The target is the C-terminal nickel-binding domain-containing protein of an archaeal NikR-type transcription factor. Its site combines a helix, neighbouring loops and a little strand surface, and the binder is an antibody Fv.

Target sequence: MARRGSMAKVLSFSVDDDLDMEGLVQQAGYTNRSRFLRDAATHYAEVLSSGDLVDRPAEESVEGTLVLYYQHTVADKLPDFRHHAEISLISSTHACMTGSHTCVDTLHLSGTVGIIRDIVSGLRRLEGVDRVAFVAAPLRNDGCC

Starting design: VH: QVQLQESGPGLVKPSETLSLTCTVSGFSDKKLSIHWVRQAPGKGLEWLGVISFKEYRSYNTPFTSRLTISVDTSKNQFSLKLSSVTAADTAVYYCARFKSLYFDHWGQGTLVTVSS VL: EIVLTQSPDFQSVTPKEKVTITCRASQSILDNLHWYQQKPDQSPKLLIKHASTLLSGIPSRFSGSGSGTDFTLTINSLEAEDAATYYCQQSSLFLATFGQGTKLEIK

A model of the two together, with the target as the first chain:
């Protein structure tokens, strides 16, 4: 008890009445609620960080939207990934958010899954970059564009 | 198929500028970047820098003051200049095509010896 | 900067033995780890991309595994032609780094 008890944190939180936590745990094939919650939180964090790219082959082509929030003081230090040979930039916008005191870039671009994942993870490592997210556009057989 | 060929003088005097050219052929589009990598005798691979046909450039930190990489898109030629060379710059110099986070094609390499 | 550390630096091996070479990244690089073979007086040759994908034309005795920070190149039955130096490589925001290399020699 002492060693294992002192190594664990106890977390308490409320859930909605209609959330069947035990059912979700069982349906996922888990027998331990804590392990399920740890794995689910880790997985969801990965989804938020990689967007729709988590399980896609690295050399698959994708189009999508990259959103980058960062501190104004690091703007000149950001790598010029927009000019990467394997990135096609369709459009971009920049804004300074006076209420939150952050800069935001929104970029519509295409590239490979591997390159875009590298850009996302690499930008997240930079000091002064607050958030990076990518949302992939679906590929259609036909459409309006 | 992609082919890369380095060329330049094999001997350079200390304090002078090392100049190399990489000629690229066999590709159908210009969505690629060329990286320069060197290898001192008996040593490992050292990345120097990158340039793309869109003229994006990035240099390894120790070389930022001495290294210039350029491209002539009309000739599919990439150039490297390293100024103020010393014996420590003696190495085989490679150019390589970067694709999907790895180098899929390499030139044969050219030995540059820095000696008085 | 992401540092790649290979182990061992050098290994003398007998033909037909299984050889394992490791590469450790200083930060997680997902599966963005690639392996090269370089024989004396030759350019490096790509063997494995994205940690585990074997290039066309590379013998099936070569395999790669790992993700995150710990990666392994395995040669399942060493042949004399496999004597070479092996390098791992990663790229982050267009800056590439190589491991220091692992030299394999045949006894």
């Amino acid at each position: 008890m002492a060693r294992r008890g002192s190594m664990a944190k106890v977390l308490s939180f409320s859930v909605d009445d209609d959330l069947d936590m035990e059912g979700l745990v069982q349906q996922a094939g888990y027998t331990n609620r804590s392990r399920f919650l740890r794995d689910a939180a880790t997985h969801y964090a990965e989804v938020l960080s990689s967007g729709d790219l988590v399980d896609r082959p690295a050399e698959e082509s994708v189009e999508g939207t990259l959103v980058l929030y960062y501190q104004h003081t690091v703007a000149d230090k950001l790598p010029d990934f927009r000019h990467h040979a394997e990135i096609s930039l369709i459009s971009s916008t920049h804004a300074c958010m006076t209420g939150s005191h952050t800069c935001v870039d929104t970029l519509h671009l295409s590239g490979t899954v591997g390159i875009i994942r590298d850009i996302v993870s690499g930008l997240r490592r930079l000091e002064g970059v607050d958030r990076v997210a990518f949302v992939a556009a679906p590929l259609r057989n036909d459409g309006c564009c | 198929q992609v082919q890369l060929q380095e060329s330049g003088p094999g001997l350079v005097k200390p304090s002078e500028t090392l100049s190399l050219t990489c000629t690229v052929s066999g590709f159908s589009d210009k969505k690629l970047s060329i990286h320069w990598v060197r290898q001192a005798p008996g040593k490992g691979l050292e990345w120097l820098g990158v340039i793309s046909f869109k003229e994006y450039r990035s240099y390894n930190t120790p070389f930022t003051s001495r290294l210039t990489i350029s491209v002539d898109t009309s000739k599919n030629q990439f150039s490297l200049k390293l100024s103020s060379v010393t014996a420590a710059d003696t190495a085989v110099y490679y150019c390589a095509r970067f694709k999907s986070l790895y180098f899929d094609h390499w030139g044969q390499g050219t030995l540059v010896t820095v000696s008085s | 900067e992401i540092v790649l550390t290979q182990s061992p630096d050098f290994q003398s091996v007998t033909p037909k033995e299984k050889v394992t070479i490791t590469c450790r990244a200083s930060q997680s690089i997902l599966d963005n780890l690639h392996w090269y073979q370089q024989k004396p007086d030759q350019s490096p040759k790509l063997l494995i991309k994205h940690a585990s994908t074997l290039l066309s034309g590379i013998p099936s005795r070569f395999s790669g595994s790992g993700s995150g920070t710990d990666f392994t190149l395995t040669i399942n039955s060493l042949e004399a032609e496999d004597a070479a130096t092996y390098y791992c490589q990663q790229s982050s925001l267009f800056l590439a780094t190589f491991g220091q290399g692992t030299k394999l020699e045949i006894k």

The target helix spans G114 to R125, and the loops include E59 and the stretch from P79 to E86. Numbering is sequential along each chain; binder residues carry VH or VL, and unprefixed residues are the target's. All structures and binding outcomes here are computed predictions, untested by experiment.

Q: VH S100 rests against E59 and hydrogen-bonds to E86 through its backbone, while VH L101 lies against G114, I115 and D118. What does VH S100L/L101T do?

A: It is predicted to weaken binding greatly, and the mutant cannot be reliably placed on the target. Threonine may be too small and polar to cover the helix, though either substitution could be responsible.

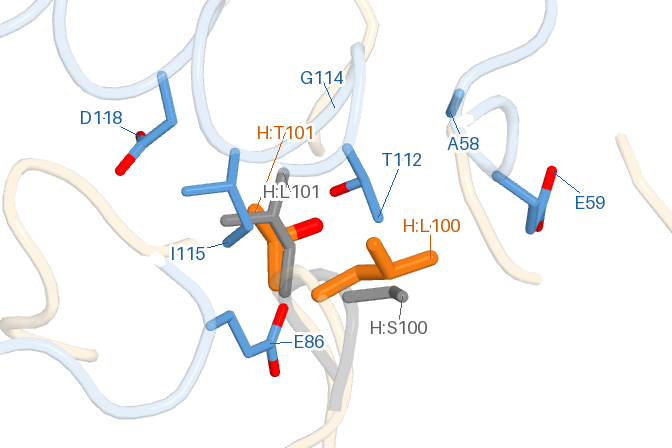
VH S100L/L101T near E59, E86, I115 and D118, with old side chains gray, new ones orange and target residues blue. Dashes in these pictures mark polar contacts in a single prediction; some don't hold up in repeat predictions, and the text doesn't count them.

Q: VH K31 only grazes A85, E86 and S88. What if it changes along with the helix-facing leucine, in VH K31T/L101K?

A: Predicted binding is much weaker, again without a dependable pose. Both mutants so far remove VH L101, suggesting that this patch prefers a nonpolar side chain despite the nearby acid D118.

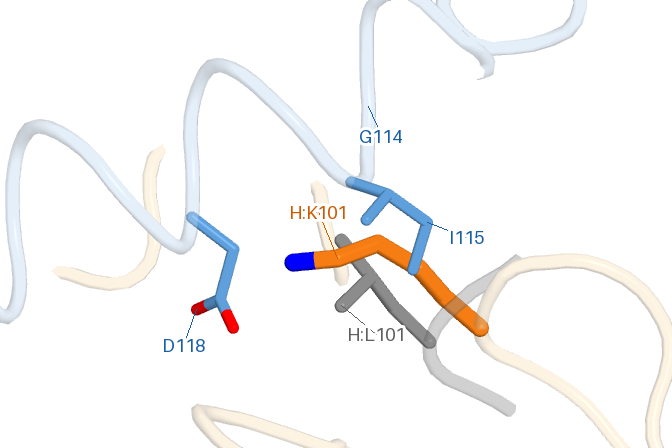
VH L101K beside G114, I115 and D118.

Q: VH S100 contacts E59 and E86, and VL Q27 hydrogen-bonds to R125. How does VH S100N/VL Q27L fare?

A: The pair is predicted to strengthen binding and is carried forward. Asparagine keeps serine's contacts, while leucine gives up the hydrogen bond and only brushes R125, so the contacts do not explain the gain.

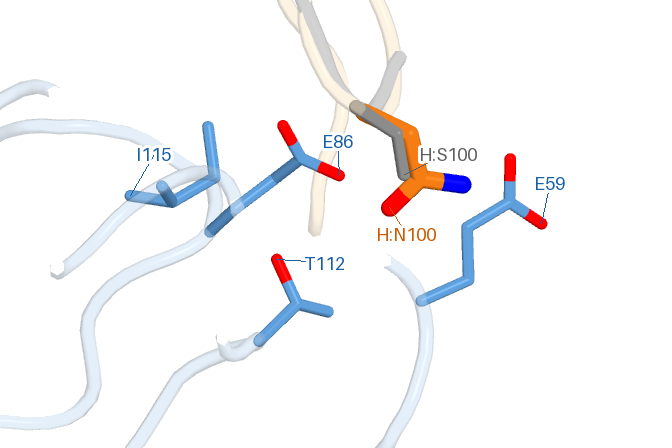
VH S100N with E59, E86, T112 and I115.

Q: VH S52 hydrogen-bonds to the H83 backbone and touches A85, and VH F98 leans on H84. What follows from VH S52D/F98A?

A: Modelled binding weakens relative to the best design so far. Aspartate bonds to the A85 backbone instead, alanine leaves H84, and VH Y56 loses H83. The lost aromatic packing may outweigh new contacts elsewhere, including a bond from VH N100 to T112.

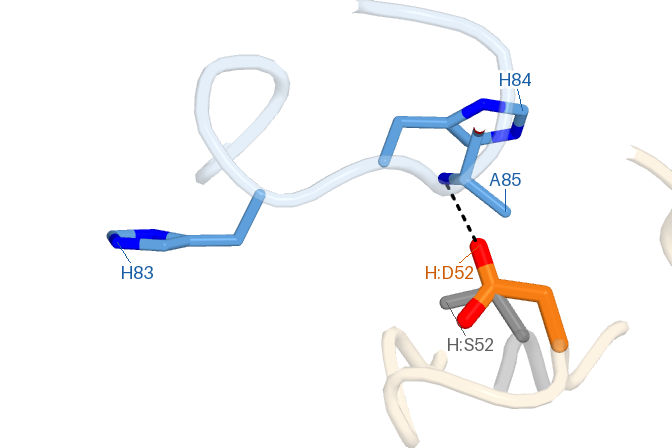
VH S52D beside H83, H84 and A85.

Q: VH K99 makes only glancing contact with E86. What is the effect of VH K99F?

A: Predicted binding is about the same, and the substitution is not kept. Phenylalanine also just skims E86, suggesting a peripheral position. VH N100 gains a hydrogen bond to T112 without evident benefit.

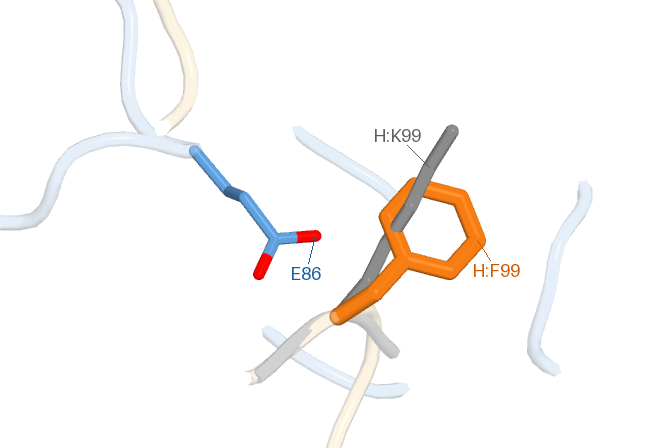
VH K99F near E86.

Q: VH Y56 sits against D80 and H83, while VH Y102 touches and hydrogen-bonds to E59. What happens with VH Y56T/Y102W?

A: This mutant is predicted to weaken binding. Threonine retains only D80, and tryptophan touches E59 without the hydrogen bond. VH N100 and VL K49 also stop packing against E59. Losses at either loop could account for the result.

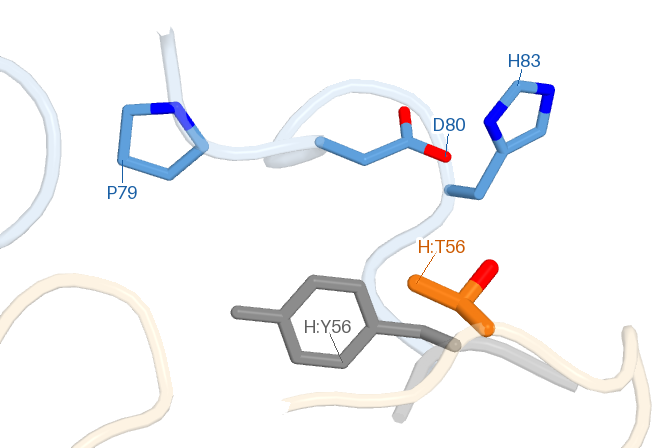
VH Y56T with P79, D80 and H83.

Q: VH L32 and VL S28 lightly touch A85 and R125, respectively. What do two aspartates do in VH L32D/VL S28D?

A: They leave predicted binding essentially unchanged and are dropped. Both stay at the fringe, and no salt bridge forms with R125. VL L30 gains contact with R117 while VH K54 loses H83 and I87, changes that may offset each other.

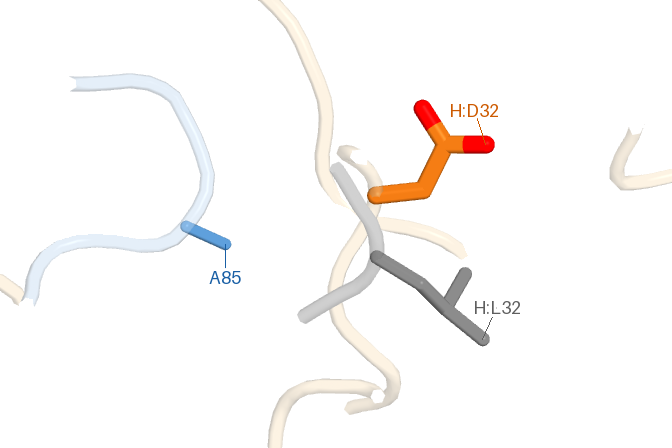
VH L32D near A85.

Q: VL S92 hydrogen-bonds to R125, VL F94 nestles among F81, H84 and I119, and VL L95 has no lasting target contact. What about VL S92D/F94G/L95S?

A: Binding is predicted to weaken. Aspartate forms a salt bridge with R125 but sits near the like-charged D118, and glycine gives up the ring's packing. Repulsion and lost packing are both plausible causes.

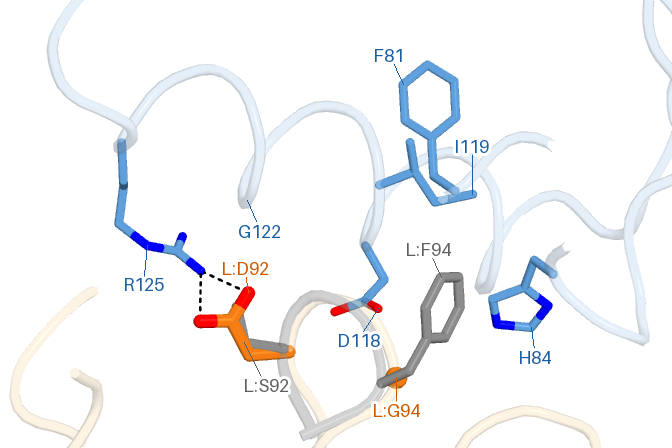
VL S92D/F94G among F81, H84, D118, I119 and R125.

Q: VH Y102 offers E59 both packing and a hydrogen bond. What does VH Y102I do alone?

A: It is predicted to weaken binding sharply, leaving no trustworthy pose. Isoleucine lacks the ring and the hydroxyl, and tryptophan also failed to keep the bond, so tyrosine's reach and polar tip probably both matter.

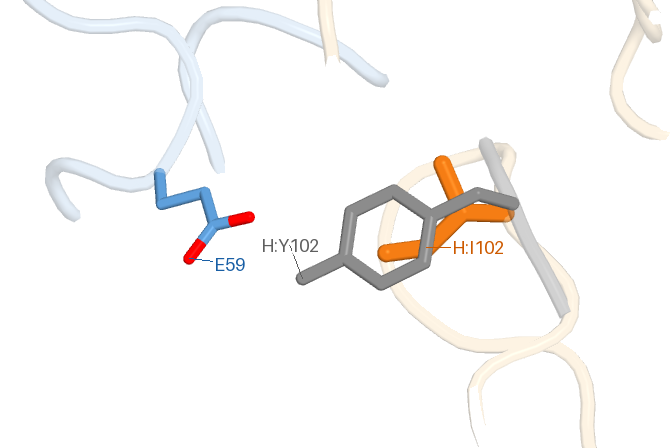
VH Y102I near E59, with the mutant laid onto the earlier design's pose.

Q: VL N32 just reaches D118. How does VL N32V compare?

A: The modelled binding is weaker. Valine makes no persistent target contact, and VH Y102 loses its packing against E59. Asparagine may help position the neighbouring loop, since its direct contact explains little.

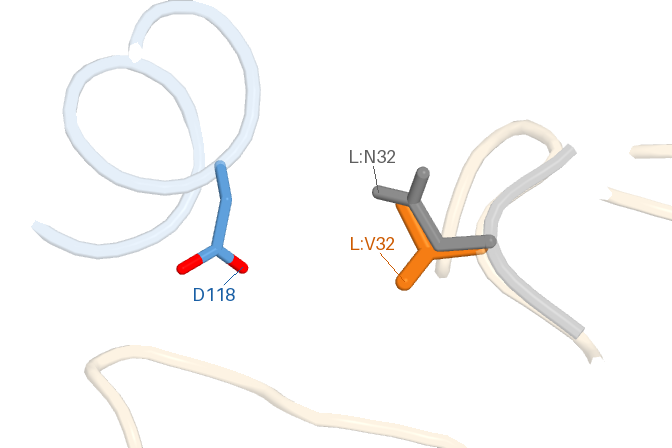
VL N32V near D118.

Q: VH S33 has only a faint contact with A85. What comes of VH S33D?

A: This substitution is predicted to strengthen binding and joins the best design so far. Aspartate settles against H84 and A85 and hydrogen-bonds to the A85 backbone, while VH F53 and VH K99 gain packing on the same loop. That closer fit probably outweighs losses elsewhere, including VL F94's contact with I119.

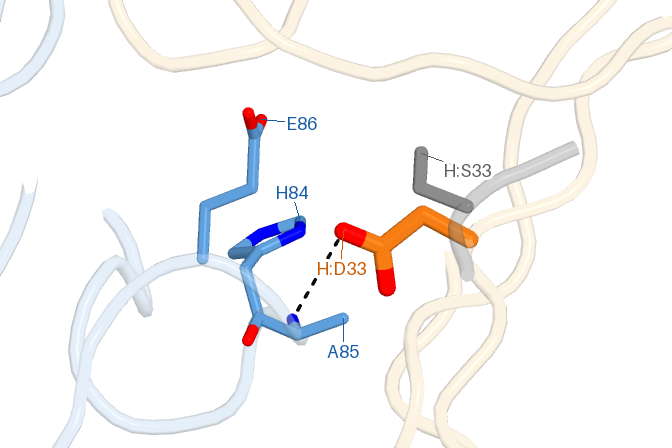
VH S33D with H84, A85 and E86.

Q: VL F94 now lies against F81, H84 and I115. What happens with another hydrophobic residue, in VL F94I?

A: Weaker binding is predicted. Isoleucine retains only H84, and VH D33 loses its packing against that histidine. Together with the glycine mutant, this suggests that the site favors a broad aromatic ring.

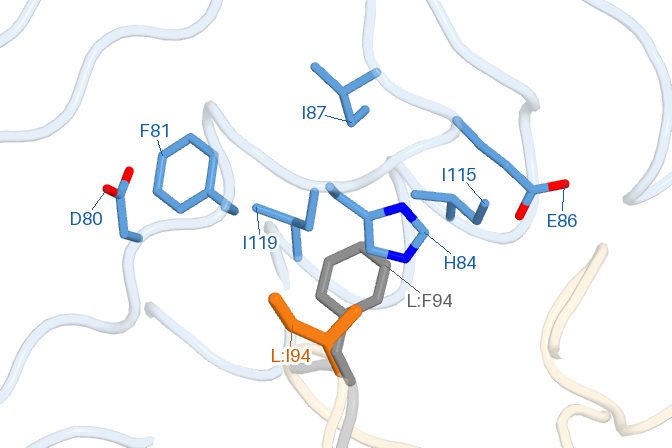
VL F94I among F81, H84, I115 and I119.

Q: VH K31 grazes A85, VH L32 now has no stable contact, and VL L30 rests on R117. What does VH K31R/VH L32F/VL L30F do?

A: The trio is predicted to strengthen binding, and all three are kept. VL F30 lies against S121, both new VH residues touch the target only lightly, and VL F94 gains P79 and D80. VH D33, however, loses its contacts with H84 and A85. Better VL packing may explain the gain, but no single substitution can be credited.

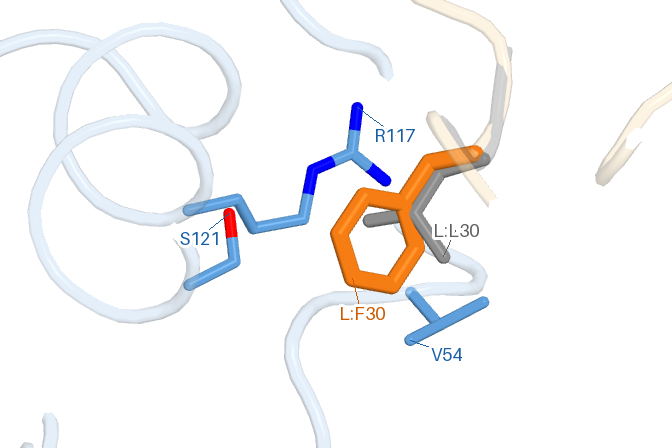
VL L30F near V54, R117 and S121, with the old binder laid onto the new pose.

Q: VL F30 presents its ring to S121. What is the effect of VL F30R?

A: Predicted binding weakens greatly. Arginine lies against R117, bringing two positive charges together. VL L27 and VL S92 lose their contacts with R125, and VL L93 loses G122, although contacts with H84 increase. Repulsion probably shifts VL along the helix.

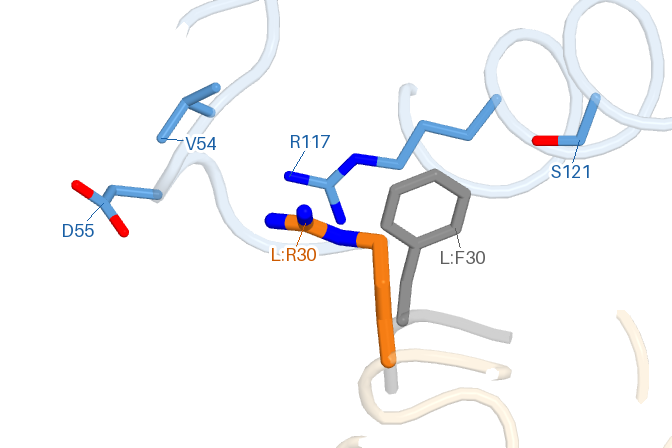
VL F30R with V54, D55, R117 and S121.

Q: VH Y102 hydrogen-bonds to E59, and VL S92 to R125. How does VH Y102V/VL S92A fare?

A: It is predicted to weaken binding. Valine has no regular target contact, alanine only skims D118 and R125, and VL L93 loses L123. Removing two bonding hydroxyls is the likely cause, though their shares cannot be separated.

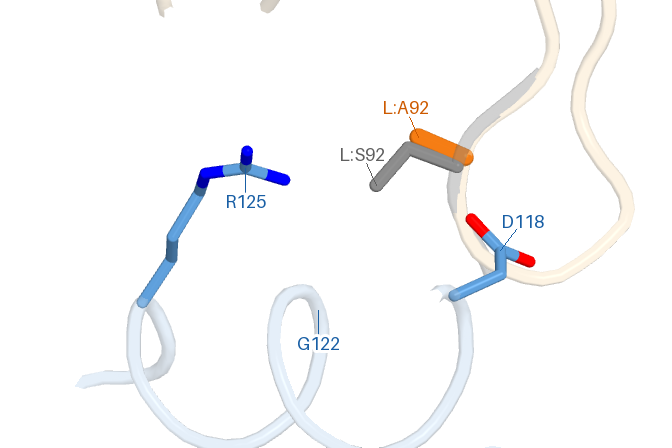
VL S92A near D118, G122 and R125.

The best design overall carries VH K31R/L32F/S33D/S100N and VL Q27L/L30F. Its interface is modelled with confidence, and it is predicted to bind far more strongly than the starting design.

Final design: VH: QVQLQESGPGLVKPSETLSLTCTVSGFSDKRFDIHWVRQAPGKGLEWLGVISFKEYRSYNTPFTSRLTISVDTSKNQFSLKLSSVTAADTAVYYCARFKNLYFDHWGQGTLVTVSS VL: EIVLTQSPDFQSVTPKEKVTITCRASLSIFDNLHWYQQKPDQSPKLLIKHASTLLSGIPSRFSGSGSGTDFTLTINSLEAEDAATYYCQQSSLFLATFGQGTKLEIK

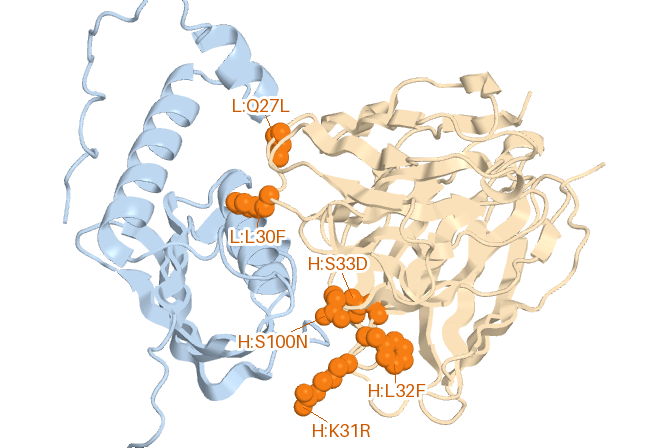
The final complex, with the target pale blue, the binder pale orange and side chains that differ from the start as orange spheres.

Along the target helix, the predictions favor nonpolar side chains: VH L101 against G114, I115 and D118, VL L93 against I119, G122 and L123, and VL F30 against S121. The helix's arginines take polar partners, with VL D31 forming a salt bridge to R117 and VL S92 hydrogen-bonding to R125, which VL L27 also touches.

On the loops, they favor an aromatic VL F94 against P79, D80, F81 and H84, with VH Y56 beside D80. E59 is best served by VH Y102, supported by VL K49, VL H50 and VH N100. Aspartate is favored at VH position 33, although its direct contacts do not persist.

They argue against a positive charge near R117, aliphatic replacements for VH Y102 and removal of the VL F94 ring. Even the lightly engaged VL N32 is better kept than changed to valine. Polar or charged replacements for VH L101 also look risky, though they appear only in combined mutants.